# Designing a small binder for a YtkA-like domain protein

## The target and its site

The target is a YtkA-like domain-containing protein from Pseudomonadota, possibly one domain of a longer chain.

Target sequence: MKPFWLLAAMATLLTAPLAAQAEDHTGHTMPGMNHGADPHASHGQTGMFMRTVEVDGIAVTFHVMPTTPDMDHGGTHNLMVKFAQGGGEVMPTGANSKVIHPGDVEESHMLMKMGGWWMAGYDLSAQGAHQIMVLFMTDDGAKHFTGIWYPNEP

The binder is an 83-residue miniprotein with two main helices. It meets the target on two surfaces: a greasy helix near the start of the chain (Trp5 to Leu14), and a group of strands that mixes hydrophobic residues such as Leu135 and Phe145 with the charged Lys98 and Lys143.

Starting binder sequence: NRNRFTKEAAEKFEEEILENLFKKIKKVVKRIKKQAKKDGISKEELFEMFIEELPIVLKHMGLDPEDFNYEGFKERVKELFEE

Backbone model:
């Protein structure tokens, strides 16, 4: 049986370091997730960004929203990604993201599965076009790579 | 900018993911070696337990050990335990 501290330490490989910067939204907690359907789609006033692209027959939906106290994954915005094929949900075995900001500044984070969404935090407030990319693996072992521009193409 | 999502671009991104993971592994290995010493677990035992879980971590990041030089990556990791 493996020690609990080893398993805990390895789990940190999938997240930011434990000594991450202490900001007011250090409440990076999983229990704060709303498990209902996507209520943000019906609220209208949030300025939500949503774009869907297709890669290899898989619909990849990118949803970007400002960070809130109850949804803070490190950064000014939450990136949330969902995968679908043939009208059904696709569940990658793993997913990673990368953003190229204006000025060619790069930021990358693993996406964490939270309900039906795969999430990471990013700093997306800079004026200009940010290229948001996802690399994900499906259960057949195939890898897929796609992306969109936020908030608009350059 | 029509076909920016090529196999070559994906491979480059995967290499970046692996290097970032290796940097995190270095920090984790320093911590677990300290705890293993306290608990009387040898470096060899610790490495074996760590490497048994590593493929699972990689798959969560969208990487498959069969699709890159995993043996080379493992050797880099093993060296950290030998320090």

The structures are computed models, and the direction of every binding change is likewise a computational prediction that no measurement has confirmed. Each variant is compared with the parent sequence, meaning the best design so far.

## Against the target's N-terminal helix

Problem: Is complex formation with the target favoured or disfavoured by I25F and M49W, one on each binder helix?

Solution: Strongly disfavoured, the model predicts, so the parent sequence stays. Binder Ile25 packs on target Leu13, and binder Met49 on target Lys2, Pro3 and Leu6. Neither new side chain is placed reliably. Both are bulkier aromatics that may not fit, though the pair cannot be separated.

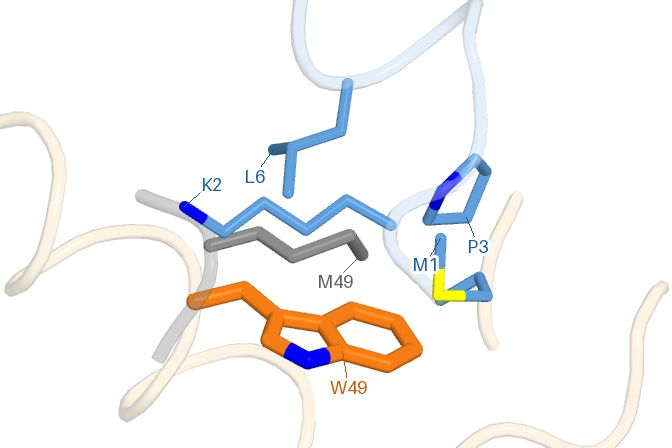
Binder replacement M49W beside target Lys2, Pro3 and Leu6, with the old side chain in gray, the new one in orange and the target in blue. Here and below, any dashes link polar atoms that lie close in one sampled model; some don't hold up in repeat predictions, and the text doesn't count them.

Problem: How do L46K and M61L, both on binder helix 2, look for binding?

Solution: Poor; predicted binding deteriorates, and the parent sequence is kept. Binder Leu46 packs on target Trp5. Binder Met61 packs on target Met110, while its backbone hydrogen-bonds to target Asn96. The new contacts cannot be read with confidence. Putting a charge against Trp5 is a plausible cause, but M61L may contribute.

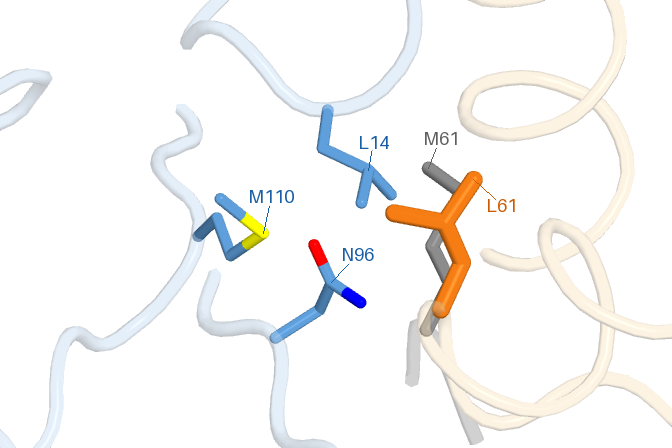
Binder replacement M61L near target Leu14, Asn96 and Met110.

Problem: Does pairing F5W, in the loop before helix 1, with E53N on helix 2 strengthen or weaken the complex with the target?

Solution: It weakens it greatly, by prediction, and the parent sequence stands. Binder Phe5 packs on target Met133, Phe145, Thr146 and Gly147. Binder Glu53 touches target Leu7 and Met10 and forms a salt bridge with target Lys2. Asparagine has no charge to keep that bridge, and tryptophan may be too large; the model gives no dependable pose to decide between them.

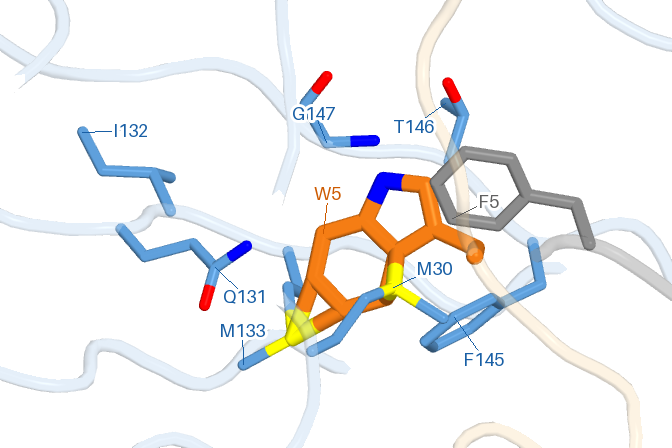
Binder replacement F5W near target Met133, Phe145, Thr146 and Gly147.

Problem: Judge the D39S and H60L variant, changed at the end of helix 1 and on helix 2: does binding to the target drop?

Solution: No, it holds about steady in the prediction, and the parent sequence is retained. Binder Asp39 hydrogen-bonds to target Trp5, whereas Ser39 makes only slight contact there. Leu60 packs on target Leu14 just as His60 does. Binder Glu53 also loses its contact with target Leu7. These losses appear to cost little.

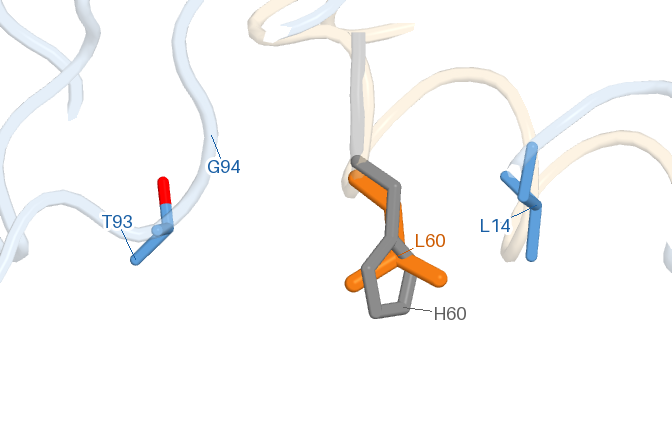
Binder replacement H60L near target Leu14, Thr93 and Gly94.

Problem: Is complex formation favoured or disfavoured by D39L together with M61I?

Solution: Disfavoured, according to the model; the parent sequence remains. Leucine cannot make the side-chain hydrogen bond that binder Asp39 offers target Trp5, which may matter. Isoleucine replaces the methionine that packs on target Met110. With no trustworthy pose, the blame stays shared.

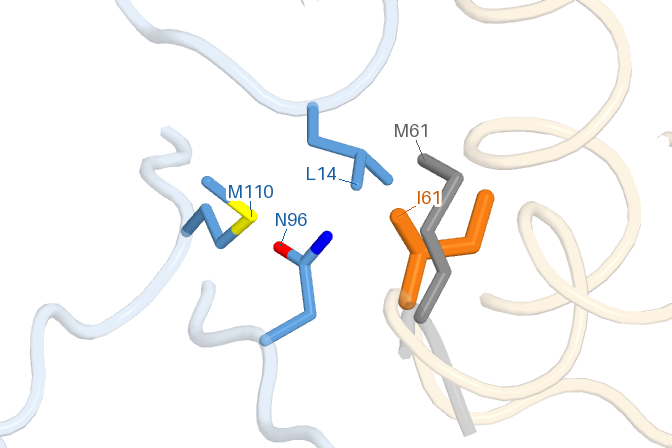
Binder replacement M61I near target Leu14, Asn96 and Met110.

## Along the strands and the binder's leading loop

Problem: How do F13I and E16R, both on helix 1, look for binding?

Solution: Poor; binding is predicted to deteriorate, and the parent sequence holds. Binder Phe13 spreads over target Asn96, Ser97, Lys98, Leu135 and Phe145. Binder Glu16 forms a salt bridge with target Lys98, although it also sits close to the like-charged Glu106. Arginine would set positive against positive at Lys98, a likely problem, while isoleucine offers less surface than phenylalanine. The new pose is uncertain.

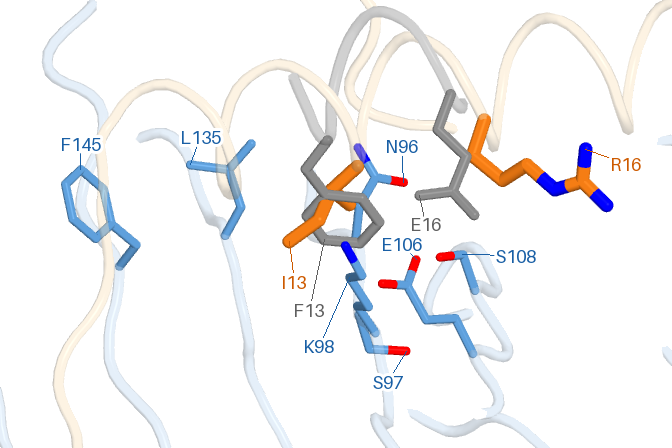
Binder replacements F13I and E16R near target Lys98, Glu106, Leu135 and Phe145.

Problem: Do R2P and R4N, in the leading loop, strengthen or weaken the complex?

Solution: They strengthen it, by prediction, and this variant becomes the parent sequence. The contacts do not explain why: position 2 has no lasting target contact before or after, and Arg4 gives up its packing on target Trp149 for a light touch on Phe145 as Asn4.

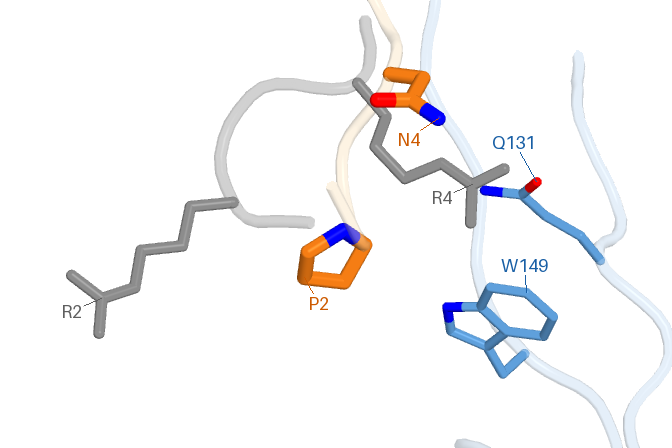
Binder replacements R2P and R4N near target Gln131 and Trp149.

Problem: Judge the F5I and F50Y variant, changed in the loop and on helix 2: does binding drop?

Solution: Yes, the predicted drop is large, and the parent sequence is unchanged. Binder Phe5 covers target Met133, Phe145, Thr146 and Gly147; binder Phe50 packs on target Met10. Tyrosine brings a polar group to a greasy contact and isoleucine is smaller than phenylalanine, so either could hurt. No clear pose settles it.

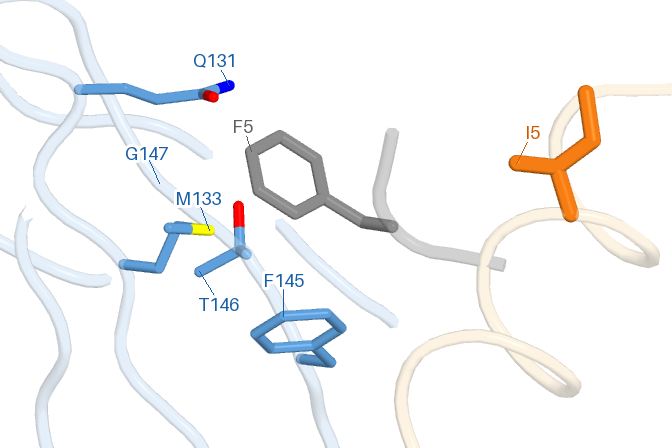
Binder replacement F5I, laid onto the earlier design's pose, near target Met133, Phe145, Thr146 and Gly147.

Problem: Is complex formation favoured or disfavoured by F5L plus E14I, the latter on helix 1?

Solution: Strongly disfavoured in the prediction, so the parent sequence stays. Binder Glu14 packs on target Leu135 and Lys143 and forms a salt bridge with Lys143, which isoleucine cannot do. Phe5 also loses its ring. The replacements' own contacts are unresolved, as is each one's share.

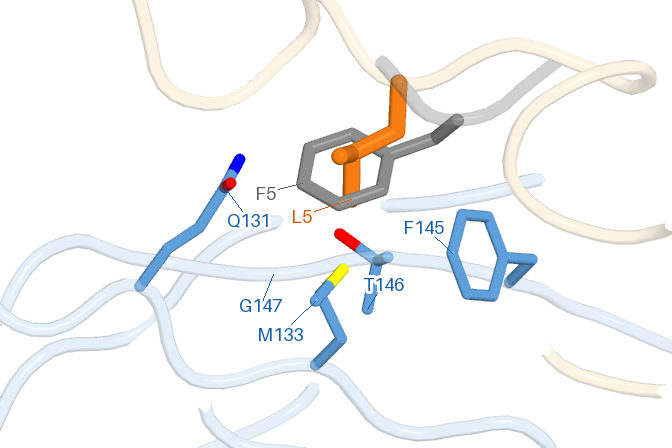
Binder replacement F5L near target Met133, Phe145, Thr146 and Gly147.

Problem: How do E14L and K24Q, both on helix 1, look for binding?

Solution: Very poor; predicted binding falls far, and the parent sequence is kept. Leucine removes the charge that binder Glu14 pairs with target Lys143. The side chain of binder Lys24 hydrogen-bonds to the backbone of target Thr15, and the shorter glutamine may not reach. The model does not settle on a pose for either.

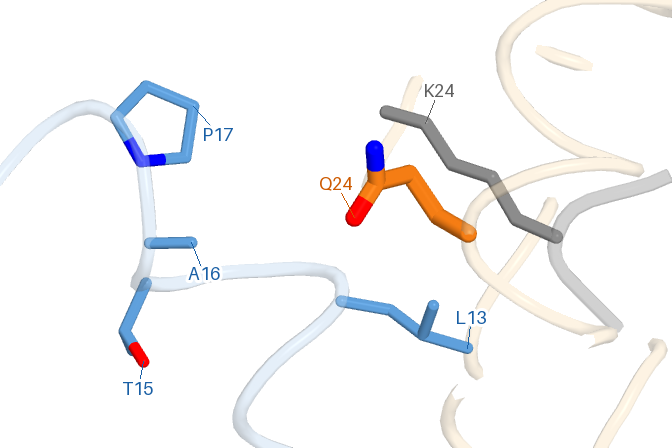
Binder replacement K24Q near target Leu13, Thr15, Ala16 and Pro17.

Problem: Does F5L, now paired with A10M on helix 1, strengthen or weaken the complex?

Solution: It strengthens it, the model predicts, and the pair joins the parent sequence. Leu5 still packs on target Met133, Phe145 and Thr146, losing only Gly147. Met10 keeps Ala10's contact with target Phe145 and adds Leu135. The larger hydrophobic side chain at position 10 may compensate for the smaller one at position 5.

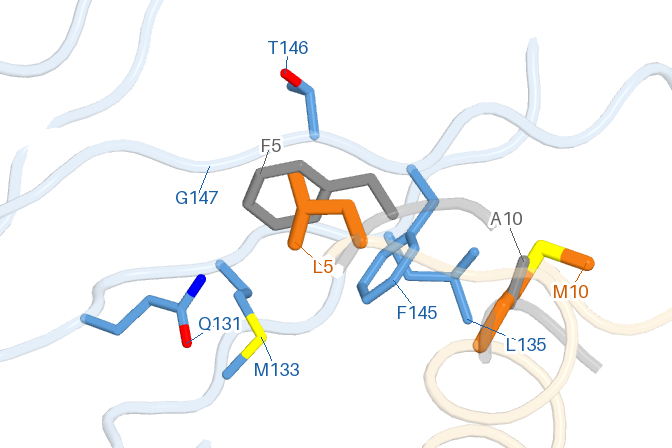
Binder replacements F5L and A10M near target Met133, Leu135 and Phe145.

## Phe13, Lys143 and the far end of helix 2

Problem: Judge the F13Q and F50V variant: does binding to the target drop?

Solution: Yes, sharply, by prediction; the parent sequence remains. Polar glutamine is a poor stand-in for binder Phe13, whose ring packs across target Asn96 to Lys98, Leu135 and Phe145. Valine is also smaller than the Phe50 that meets target Met10. Neither effect is isolated, and the modelled pose is unreliable.

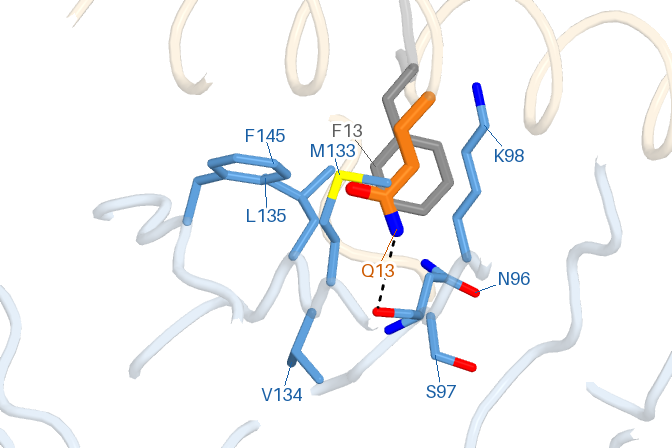
Binder replacement F13Q near target Asn96, Lys98, Leu135 and Phe145.

Problem: Is complex formation favoured or disfavoured by E14I with H60G?

Solution: Favoured, according to the prediction, and the variant becomes the parent sequence. Ile14 gives up the salt bridge but still packs on target Leu135 and Lys143. Gly60 only grazes target Leu14, Thr93 and Gly94, where His60 packed on Leu14. Binder Asp67 gains packing on Lys143, so acidic company there may soften the loss of Glu14.

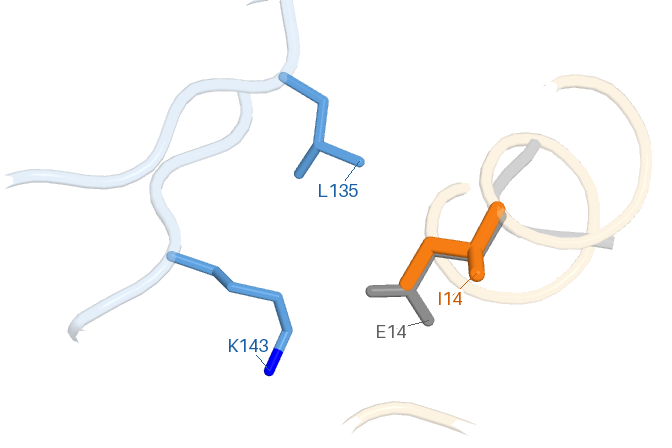
Binder replacement E14I near target Leu135 and Lys143.

Problem: How do T6L, in the loop, and N20L, on helix 1, look for binding?

Solution: Very poor; a large loss is predicted, and the parent sequence stays. Both originals touch the target only lightly, Thr6 at Phe145 and Asn20 at Ser108. Leucine cannot hydrogen-bond to Ser108 through its side chain, one possible reason, but such slight contacts do not explain so large a fall.

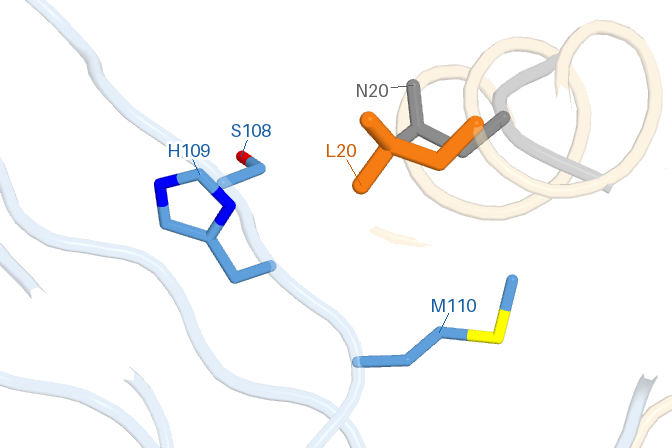
Binder replacement N20L near target Ser108, His109 and Met110.

Problem: Does combining N1P, E16D and M61I strengthen or weaken the complex?

Solution: It strengthens it, by prediction, and the trio enters the parent sequence. Asp16 keeps the salt bridge with target Lys98, and Ile61 keeps both its packing on Met110 and its backbone hydrogen bond to Asn96. Pro1 lightly touches Gly147 and Trp149, while binder Pro2 now packs on target Gln131, Gly147 and Ile148. Ile14 loses Lys143 and Val57 loses Leu14. The extra loop contact may outweigh those losses.

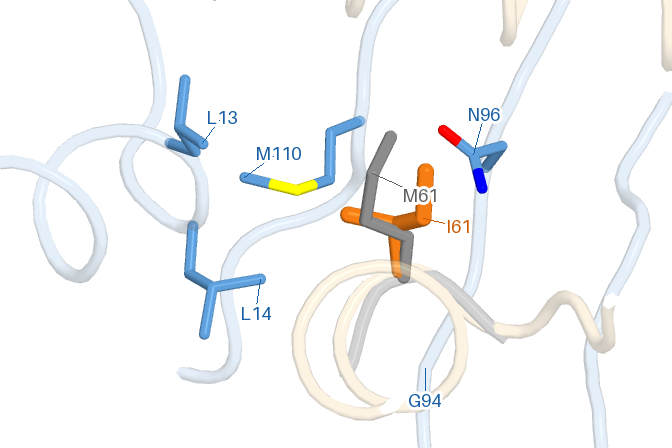
Binder replacement M61I near target Leu13, Asn96 and Met110.

## Back to Phe145, Leu13 and the loop

Problem: Judge the M10R and G60H variant: does binding drop?

Solution: No, it holds about steady in the prediction, and the parent sequence is retained. Arg10 keeps target Phe145 but loses Leu135. His60 packs on Leu14 again, binder Arg31 gains a hydrogen bond to Thr12, and binder Asp64 packs on Lys143. Gains and losses may roughly cancel.

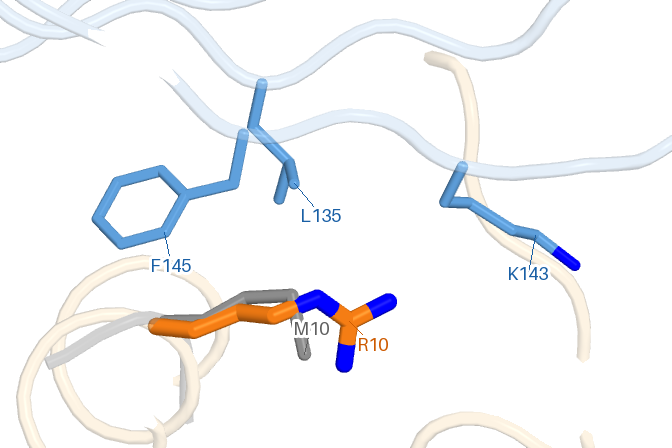
Binder replacement M10R near target Leu135, Lys143 and Phe145.

Problem: Is complex formation favoured or disfavoured by A9L and I25V, both on helix 1?

Solution: Neither; predicted formation is about unaffected, and the parent sequence stays. Leu9 adds target Met133 to Ala9's contact with Phe145, and Val25 still packs on Leu13. Both replacements preserve the hydrophobic character.

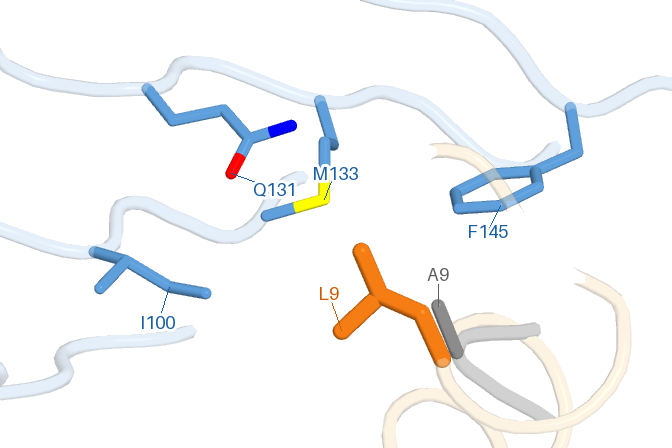
Binder replacement A9L near target Ile100, Met133 and Phe145.

Problem: How do P2R, in the loop, and V57Y, on helix 2, look for binding?

Solution: Unremarkable, with predicted binding about unchanged; the parent sequence is kept. Arg2 loses Pro2's packing on target Gln131, Gly147, Ile148 and Trp149. Tyr57 reaches Met10, Ala11 and Leu14 as well as Leu13. Elsewhere, binder Asn4 loses a hydrogen bond to Gln131 and Asp64 a salt bridge with Lys143. The larger Tyr57 may offset these losses.

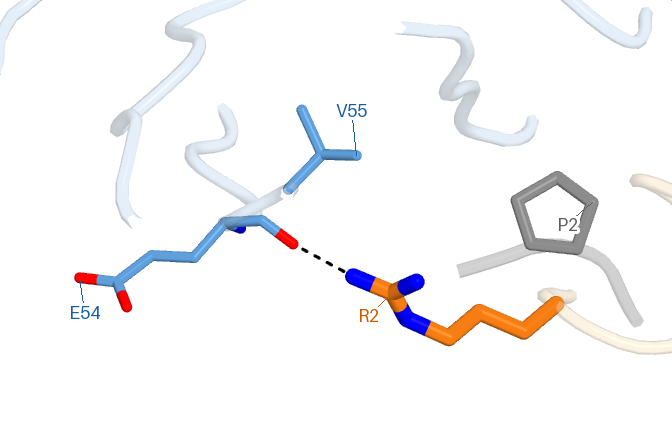
Binder replacement P2R, with the old binder laid onto the new pose, near target Glu54 and Val55.

The best design overall is therefore the one that gained N1P, E16D and M61I, on top of R2P, R4N, F5L, A10M, E14I and H60G. It is predicted to bind far better than the start.

Final binder sequence: PPNNLTKEAMEKFIEDILENLFKKIKKVVKRIKKQAKKDGISKEELFEMFIEELPIVLKGIGLDPEDFNYEGFKERVKELFEE

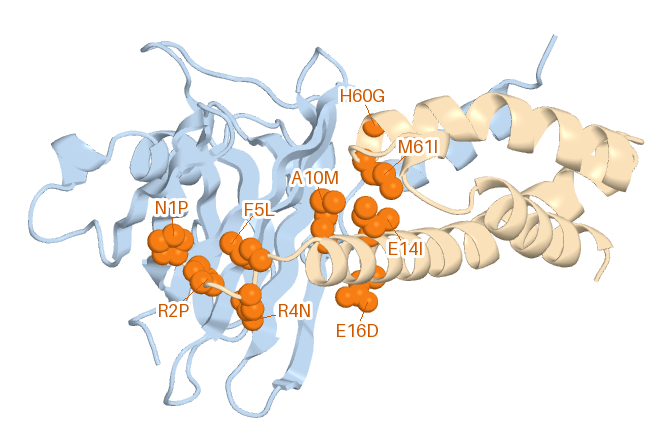
The whole final complex, with the target in pale blue, the binder in pale orange and the side chains that differ from the start as orange spheres.

## What this target wants from a binder

The predictions favour a greasy binder core against target Leu135 and Phe145. Phe13 is its broadest contact, and both variants that replace it do worse, though always with a partner change. Position 5 accepts leucine alongside Met10, but not in the variant that paired it with E14I. Position 14 can be isoleucine, again only in some company.

Against the target's N-terminal helix, they favour hydrophobic side chains at binder positions 25, 46, 49 and 50. Valine is tolerated at 25; the variants with aromatics at 25 and 49, or lysine at 46, fare badly.

Charge matters at the edges. An acid at position 16 suits target Lys98, Glu53 suits Lys2, and Asp64 and Asp67 suit Lys143. Lys24 and Asn20 are best left alone, since the variants changing them fall far. Position 60 looks forgiving, and proline at position 2 is compatible with the best design but not clearly essential.

What to avoid, on these predictions, is positive charge facing Lys98, lost polar partners along helix 1, and trimming Phe13. Because replacements were tested together, these remain leads rather than proofs.